The binder covers a surface of a bacterial phosphohistidine phosphatase that is formed mostly by loops and helices. Arginines and lysines crowd this surface, interspersed with aromatic, aliphatic and acidic side chains.

Target sequence: MKQLYLMRHAKSEWDDPELDDHDRPLSVRGERAAPLMADHLKGRAVQPGLILCSTARRTRDTLGFLAPVLDGVPVLFERQVYTFNPDSLFDRLRLLDDGLKTVLVVGHNPALQDLILMLTEGQAVTAARKALEDKFPTAAYAELDLDIGSWRDLATGCGRLAHFMRPRDLA

The starting design is a 78-residue helical minibinder that meets the target through helix 3, helix 4 and a C-terminal loop.

Starting sequence: MEEDVRALVRRLARGELTAEQSADVFHALVDKFGDRRAIERLLAEAAERDPDAAQPISRILEHADDYLRRKRGLPYEL

Predicted complex (target, then binder):
């Protein structure tokens, strides 16, 4: 059994048209939302064996709010996670060391939402799954339980949505 | 659907649309085809291929609903 946790970066700012997309910072709204999610993760005693974080400024800034709660967890900042394509995340996750039981990805939509829906395809449609299919907003957090023994076995429909939380549900 | 999204992408890459106009076109496409996720995937694929479209597409993917809520006089979601 493996577990995959996923968080979309908090809301970013769009004030500077000369700034590359990769380098856009969090907005004031994003800086309000991220601590709420950090407190939520603390209350759930979230402790993954590894964090895969996109190199983008907004994902790194979001992870910065989580750092006190995730103290001691190794972080890899990877350009491959800076992607809109779920297949890029899927391919990366299949290469994870099997000694890792639980991994947190901090990334971007639509890649995150599409990946979650792909991995939970064919599973029971709970209220949480339907809400996530409708929208996986900035700073949203999901936990998947994956019925696999090796990350190389990651496949469509191999998991179920075990937890889904959004900032608006905590505010 | 692909041709409609491709036309939007060309306008975005050329800087022909404001952020609000871009959101309006995006929502019109979603209404026309009834498949928001397919439209978002096509936009995301285009953003990875065309650097000139990447910023305006990222703006749509993150903020289009905020613009719609503002136009309707609704508060932004956190």
């Amino acid at each position: 059994m493996k577990q995959l946790y996923l968080m979309r970066h908090a809301k970013s700012e769009w004030d500077d048209p000369e700034l590359d997309d990769h380098d856009r910072p969090l907005s004031v709204r994003g800086e309000r939302a991220a601590p709420l999610m950090a407190d939520h993760l603390k209350g759930r005693a979230v402790q993954p064996g590894l964090i895969l974080c996109s190199t983008a400024r907004r994902t790194r800034d979001t992870l910065g709010f989580l750092a006190p709660v995730l103290d001691g967890v190794p972080v890899l900042f990877e350009r491959q996670v800076y992607t809109f394509n779920p297949d890029s995340l899927f391919d990366r996750l299949r290469l994870l060391d099997d000694g890792l039981k639980t991994v947190l990805v901090v990334g971007h939509n639509p890649a995150l939402q599409d990946l979650i829906l792909m991995l939970t395809e064919g599973q029971a449609v709970t209220a949480a799954r339907k809400a996530l299919e409708d929208k996986f907003p900035t700073a949203a957090y999901a936990e998947l339980d994956l019925d696999i023994g090796s990350w190389r076995d990651l496949a469509t429909g191999c998991g179920r949505l075990a937890h889904f939380m959004r900032p608006r549900d905590l505010a | 659907m692909e041709e409609d999204v491709r036309a939007l992408v060309r306008r975005l890459a050329r800087g022909e649309l404001t952020a609000e106009q871009s959101a309006d076109v995006f929502h019109a496409l979603v209404d026309k085809f009834g498949d928001r996720r397919a439209i978002e995937r096509l936009l995301a694929e285009a953003a990875e291929r065309d650097p000139d479209a990447a910023q305006p597409i990222s703006r749509i993917l993150e903020h289009a609903d905020d613009y719609l809520r503002r136009k309707r006089g609704l508060p932004y979601e956190l």

All structures and binding effects described here are computed rather than measured, and may be mistaken. Each mutant is built on the working design, initially the starting sequence, and its substitutions are carried forward only if predicted binding improves. Substitutions always refer to the binder.

The first mutant combines p.Leu61Met, p.Glu77Ser and p.Leu78Ser. Leu61, in helix 4, only grazes target Arg8, Asn109 and Pro110. In the binder's terminal loop, Glu77 forms salt bridges with target Lys135 and Arg168, and Leu78 rests against target Arg32, Ala33 and Pro167. Against the target, this variant is predicted to perform worse than the working design. No reliable bound arrangement emerges. The small serines may deprive the loop of charge pairing and nonpolar contact, but the substitutions cannot be judged separately.

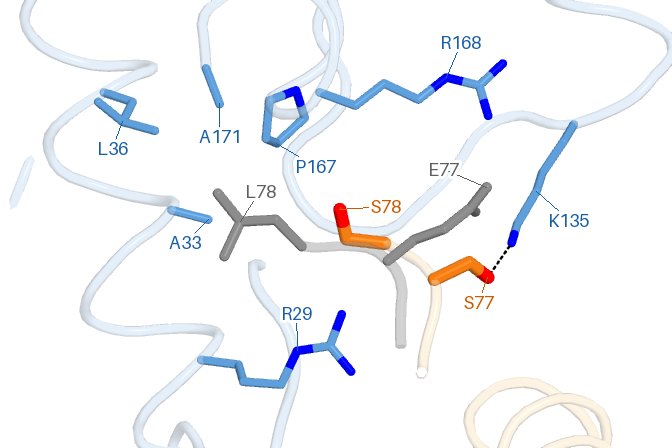
Substitutions p.Leu78Ser and p.Glu77Ser, with old side chains in gray, new ones in orange and target residues, including Arg29, Lys135, Pro167 and Arg168, in blue. These views use one predicted model apiece and draw its polar contacts as dashes; the discussion ignores those that don't recur across predictions.

Substitution p.Asp65Gly alters a helix 4 aspartate that pairs with target Lys135. With glycine installed, the design is expected to prove a far inferior binder. It cannot be placed on the target with confidence. Loss of the salt bridge is a likely cause, and the flexibility of glycine may also loosen the helix.

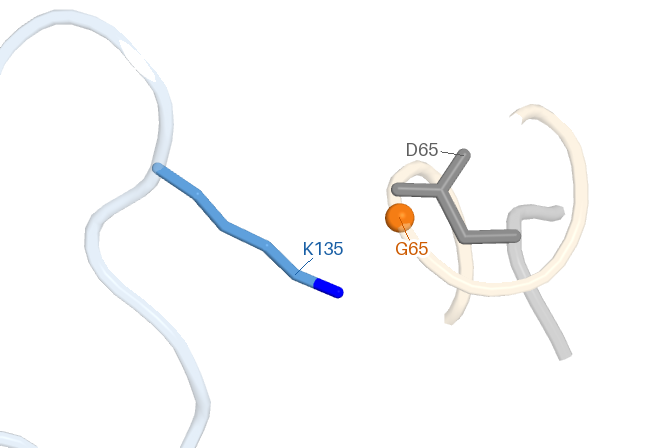
Substitution p.Asp65Gly beside target Lys135, overlaid on the earlier design's pose.

The next mutant carries p.Arg37Val, p.Arg59Leu and p.Glu62Gln. Arg37, in helix 3, pairs with target Asp114 and touches Leu117. In helix 4, Arg59 lies against target Trp14, while Glu62 forms a salt bridge with target Arg24 and hydrogen bonds with Lys11 and Ser12. Predicted binding after these substitutions is much weaker. The complex is too uncertain to assign contacts. Removing charge pairs from both helices plausibly contributes, although no single change can be blamed.

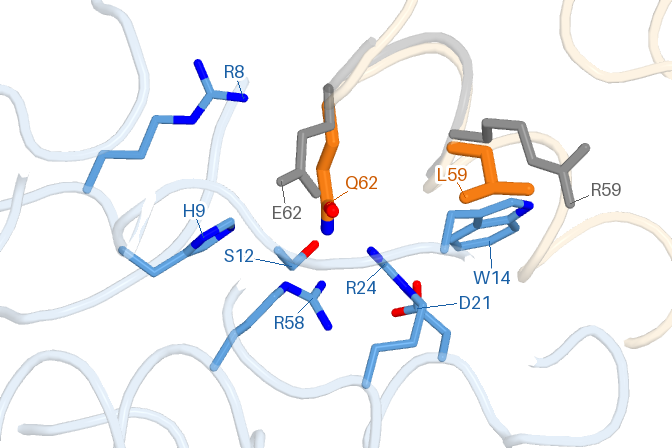
Substitutions p.Glu62Gln and p.Arg59Leu on the earlier design's pose, with target residues including Ser12, Trp14 and Arg24.

In helix 3, p.Glu48Gln replaces a glutamate that hydrogen-bonds to target Thr83 and the backbone of Phe84. The computed outcome is no real change in binding to the target. Gln48 gives up those bonds and simply leans on target Phe84, which suggests that they add little net benefit. The working design keeps Glu48.

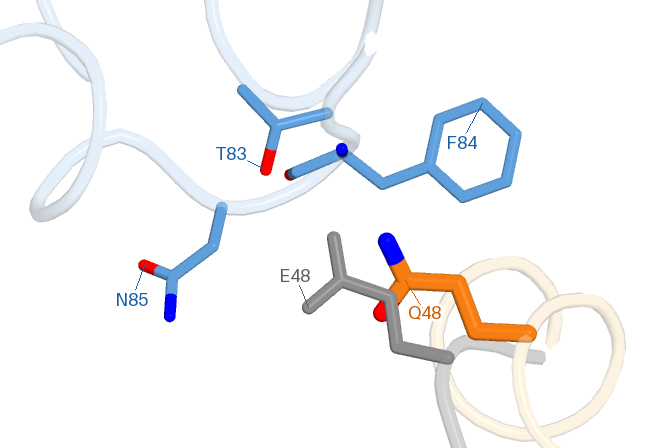
Substitution p.Glu48Gln with target Thr83, Phe84 and Asn85.

Substitution p.Glu62Asp shortens the helix 4 acid that contacts target Lys11, Ser12, Arg24 and Thr138. Versus the working design, this variant is predicted to be the stronger binder. Asp62 stays engaged with target Lys11, Ser12 and Arg24 and adds a salt bridge to Arg8, while the Thr138 contact lapses, as does the bond from binder Glu48 to the target Phe84 backbone. The shorter side chain appears to seat its charge better among the target's arginines. Asp62 is carried forward.

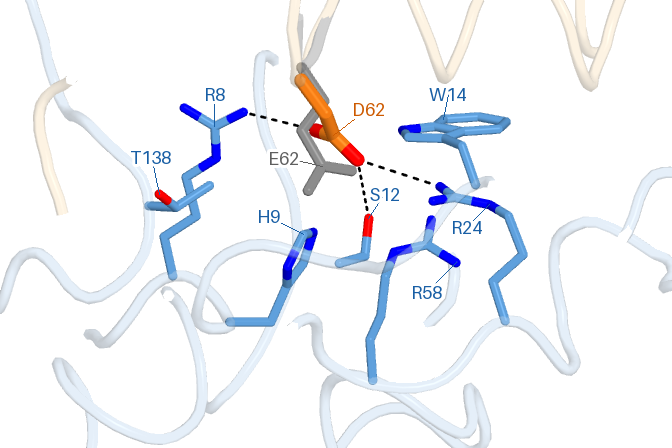
Substitution p.Glu62Asp among target residues including Arg8, His9, Ser12, Arg24 and Arg58.

At the neighboring position, p.Leu61Asp replaces a leucine that now contacts target Phe84 and bonds through its backbone to target Arg8. Against the target, the variant is modelled as performing far worse than the working design. No dependable complex is obtained. Despite the basic residues nearby, this side chain faces a nonpolar patch, where burying a carboxylate is probably costly.

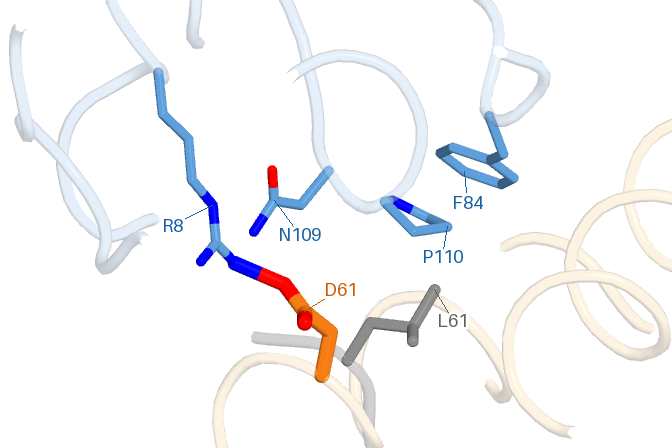
Substitution p.Leu61Asp with target Arg8, Phe84, Asn109 and Pro110.

Substitution p.Leu78Arg changes the binder's terminal residue, which now sits against target Arg29 and Ala33. With arginine installed, the design is expected to be an inferior binder. Arg78 reaches target Leu36 and Pro167 and hydrogen-bonds to the Leu170 backbone, and binder Glu48 regains its bond to target Phe84. These gains may be outweighed by bringing positive charge to an already basic region.

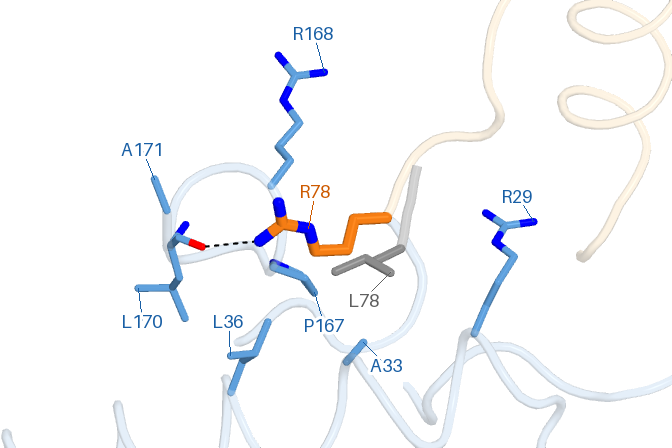
Substitution p.Leu78Arg with target residues including Arg29, Leu36, Pro167 and Leu170.

In the same loop, p.Glu77Pro replaces the glutamate that bridges target Lys135 and Arg168 and bonds through its backbone to target Arg29. Binding after this substitution is computed to be much weaker. The binder's placement becomes uncertain. Proline cannot form the salt bridges, and its ring may also force the loop into an unsuitable shape.

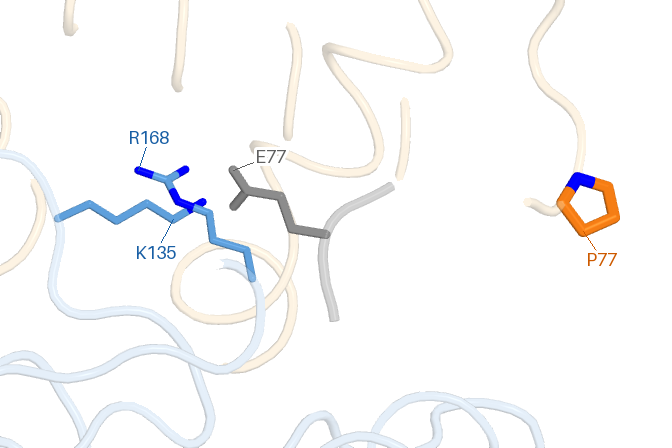
Substitution p.Glu77Pro near target Lys135 and Arg168, overlaid on the earlier design's pose.

Another mutant joins p.Ser58Arg and p.His63Asp with p.Glu77Pro. In helix 4, Ser58 hydrogen-bonds to target Asp21 and Arg24, and His63 to target Ser12 and Trp14, while Glu77 makes the loop contacts just described. The predicted outcome is a large loss of binding to the target. No trustworthy contacts can be read. Because Pro77 alone produces a large loss, the result says little about the helix substitutions.

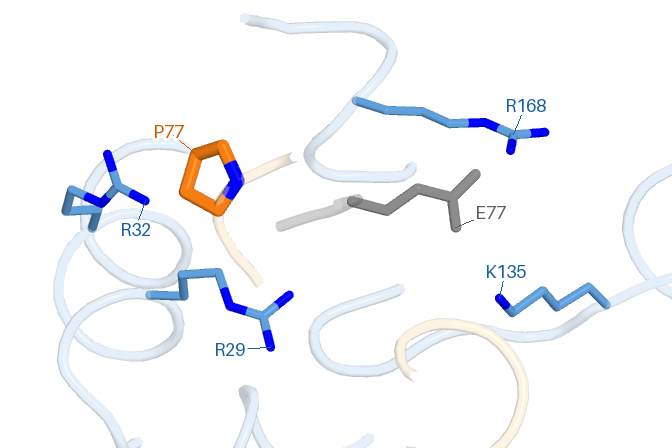
Substitution p.Glu77Pro of the combined mutant on the earlier design's pose, with target Arg29, Arg32, Lys135 and Arg168.

Substitution p.Glu77Trp puts a large aromatic group in place of the same partner of target Lys135 and Arg168. Versus the working design, the variant is predicted to be by far the weaker binder. Its bound position is again unresolved. Lost charge pairing is common to every replacement of Glu77, but the milder decline of the serine-containing mutant suggests that bulk or backbone restriction adds a further penalty.

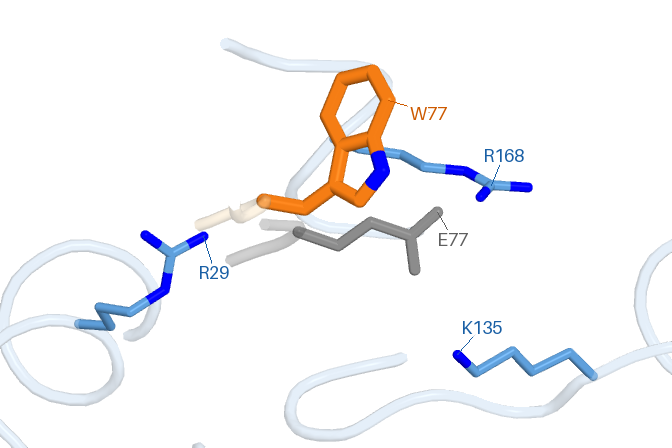
Substitution p.Glu77Trp with target Arg29, Lys135 and Arg168.

Back in helix 4, p.Leu61Phe enlarges the residue lying against target Phe84. Against the target, this variant is predicted to perform far better than the working design. Phe61 keeps the backbone bond to target Arg8 and spans Phe84 and Pro110. Contacts shift around it: binder Glu40 takes over from Ala44 against target Pro110, binder Gln55 and Ser58 gain bonds to target Asp21 and Arg58 respectively, and binder Ser58 and Asp62 release target Arg24. The ring probably fills the nonpolar patch more completely than leucine. Phe61 enters the working design.

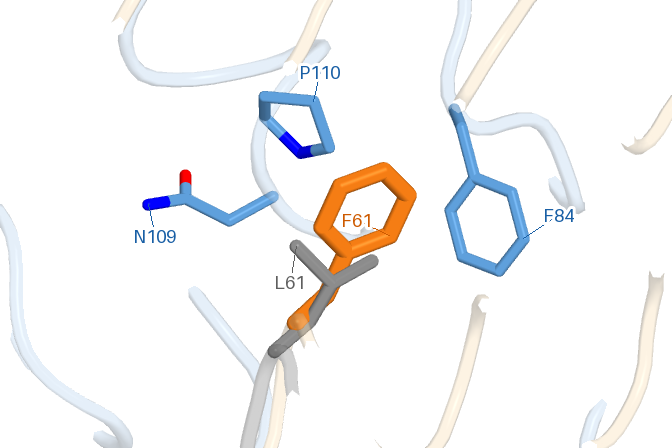
Substitution p.Leu61Phe with target Phe84, Asn109 and Pro110.

Substitution p.Gln21Glu adds a charge in binder helix 2, at a position with no persistent target contact. With glutamate installed, the design is expected to prove an inferior binder. Glu21 also makes no lasting contact. Elsewhere, binder Ser58 and Asp62 recover target Arg24, while binder Gln55 loses its bond to target Asp21. These contacts do not explain the decline.

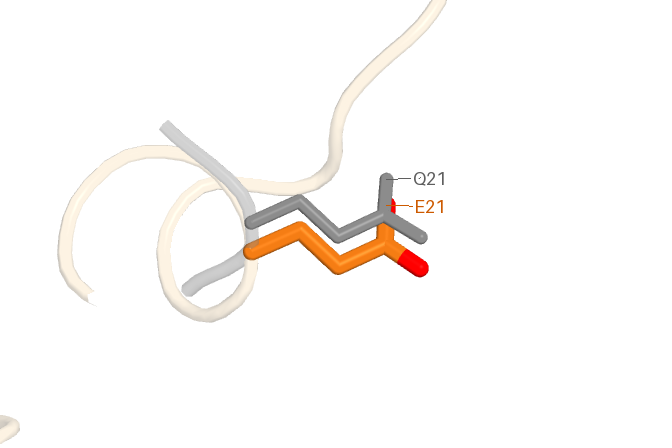
Substitution p.Gln21Glu, with no target residue near enough to be drawn.

In helix 3, p.Arg37Phe replaces the arginine that pairs with target Asp114 and lies along Leu117. Modelled binding after this substitution is weaker. Phe37 touches target Gln113, Leu117 and Glu133, but the salt bridge is gone, and binder Asp66 and Glu77 lose their bonds to target Arg29. This acidic part of the surface seems better served by a positive charge than by an aromatic ring.

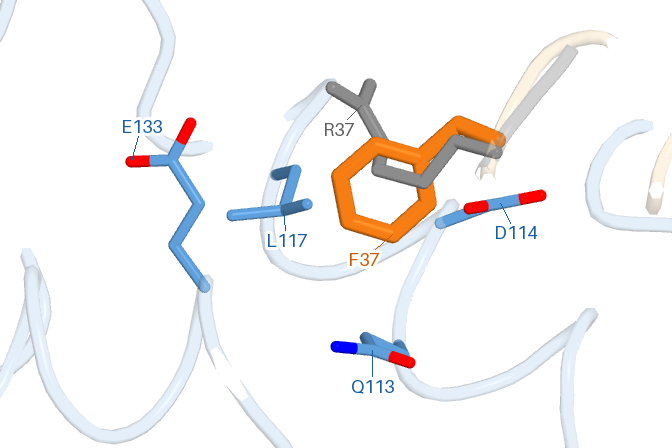
Substitution p.Arg37Phe with target Gln113, Asp114, Leu117 and Glu133.

The next mutant combines p.Glu40Asp, p.Phe61Leu and p.Tyr76Trp. Glu40, in helix 3, touches target Pro110, Phe61 covers target Phe84 and Pro110, and loop residue Tyr76 rests on target Arg29. The computed outcome is a large loss of binding. Asp40 scarcely reaches target Pro110 and Leu61 retains only its backbone bond, although Trp76 contacts target Arg29 and Arg32. Binder Gln55, Ser58 and His63 also shed contacts. Given the earlier single substitution at position 61, removing the ring is the likeliest cause, but the other changes may contribute.

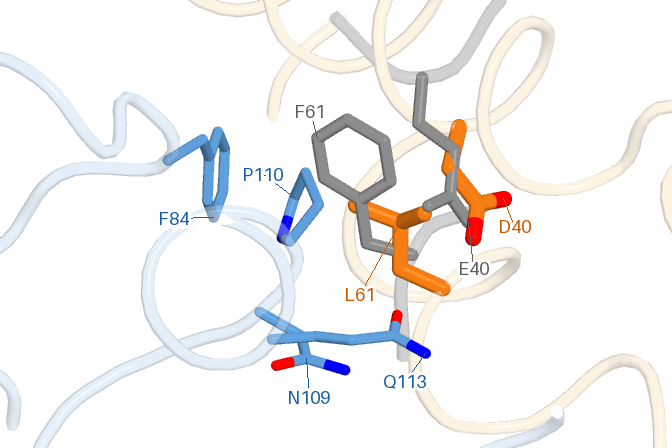
Substitutions p.Phe61Leu and p.Glu40Asp with target Phe84, Asn109, Pro110 and Gln113.

Substitutions p.Ala54Phe, p.Tyr67Phe and p.Tyr76Leu are introduced together. Ala54 and Tyr67, both in helix 4, have no consistent target contact, whereas Tyr76 lies against target Arg29. Versus the working design, this variant is predicted to be the stronger binder. Phe54 nestles against target Asp21, Tyr82 and Phe84, Phe67 meets target Trp14, and Leu76 preserves the contact with target Arg29. Target Trp14 also gains binder Ala19 as a neighbor while losing its packing with binder Arg59 and its bond to His63, and binder Ser58 and Asp62 re-engage target Arg24. Wider coverage of the target's aromatic residues may explain the gain, though no substitution is tested alone. All three are carried forward.

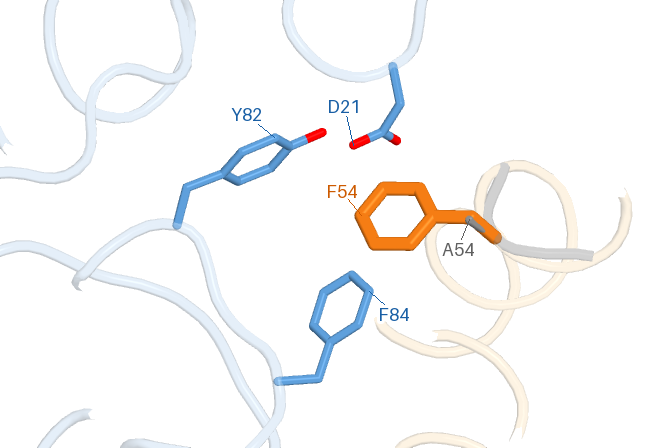
Substitution p.Ala54Phe with target Asp21, Tyr82 and Phe84.

Substitution p.Asp65Gln exchanges the helix 4 partner of target Lys135 for a neutral amide. Against the target, the variant is expected to perform far worse than the working design. No binding geometry can be assigned with confidence. Glutamine suits helices well, so the similar results for glutamine and glycine point to the missing carboxylate more than to helix flexibility.

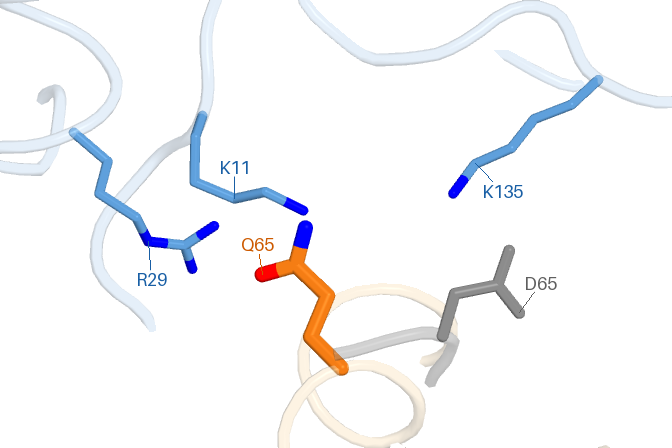
Substitution p.Asp65Gln on the earlier design's pose, with target Lys11, Arg29 and Lys135.

Near the start of helix 4, p.Gln55Met replaces a glutamine that touches target Asp21 and hydrogen-bonds to its backbone. With methionine installed, the design is predicted to be an equivalent binder. Met55 keeps the contact without the hydrogen bond, implying that the bond contributes little. The working design retains Gln55.

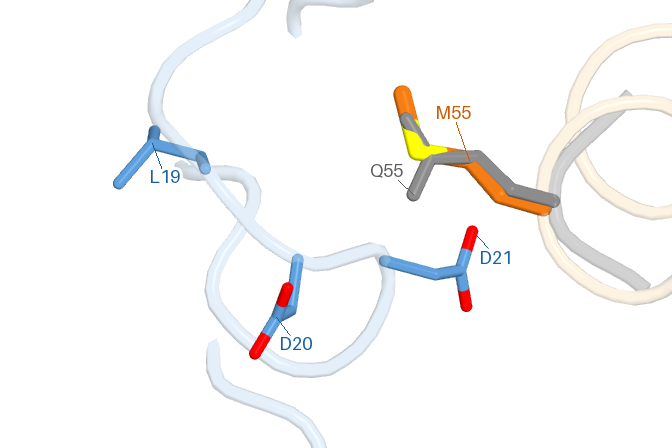
Substitution p.Gln55Met with target Leu19, Asp20 and Asp21.

Substitution p.Gln55Gly removes the same side chain from beside target Asp21. Computed binding after this substitution is about the same. Gly55 only brushes target Asp21, and binder Arg59 comes up against the like-charged target Arg24. The side chain at position 55 therefore appears dispensable, and the working design is unchanged.

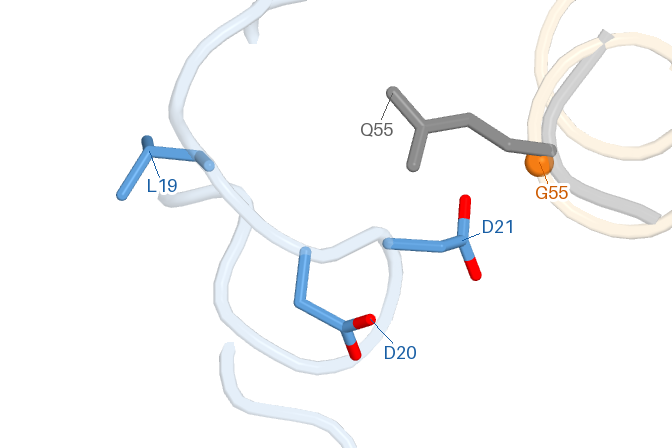
Substitution p.Gln55Gly with target Leu19, Asp20 and Asp21.

The best design overall carries p.Ala54Phe, p.Leu61Phe, p.Glu62Asp, p.Tyr67Phe and p.Tyr76Leu. It is predicted to bind far better than the starting design, and its interface is modelled with confidence.

Final sequence: MEEDVRALVRRLARGELTAEQSADVFHALVDKFGDRRAIERLLAEAAERDPDAFQPISRIFDHADDFLRRKRGLPLEL

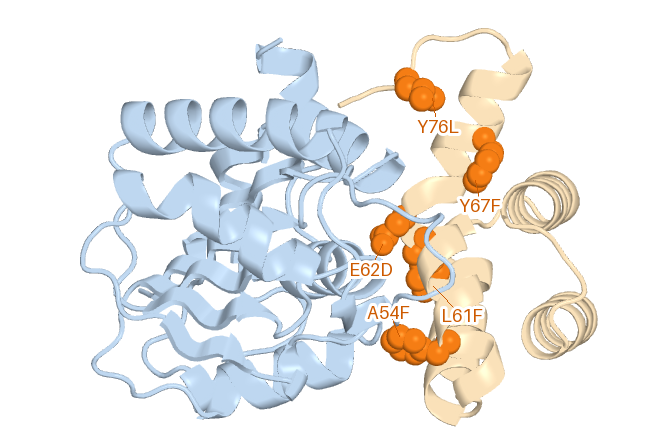
The whole final complex, with the target in pale blue, the binder in pale orange and side chains that differ from the start as orange spheres.

The predictions favor a binder that places acids precisely against this target's basic residues. Position 62 does better with aspartate than glutamate, and in the final model it reaches target Arg8, Arg24 and Arg58. Binder Asp65, facing target Lys135, and binder Glu77, facing target Lys135 and Arg168, tolerate none of the replacements tried. The charge preference reverses at position 37, where arginine is favored over phenylalanine opposite target Asp114.

Beside these charge pairs, the predictions favor aromatic packing, most clearly phenylalanine at position 61 against target Phe84 and Pro110. Binder Phe54, Phe67 and Leu76 are supported as a group, with the rings covering target Tyr82, Phe84 and Trp14. The hydrogen bonds at binder positions 48 and 55 appear optional. The changes to avoid, by these predictions, are neutralizing position 65 or 77, placing an acid or a smaller side chain at position 61, and exchanging the terminal leucine for arginine.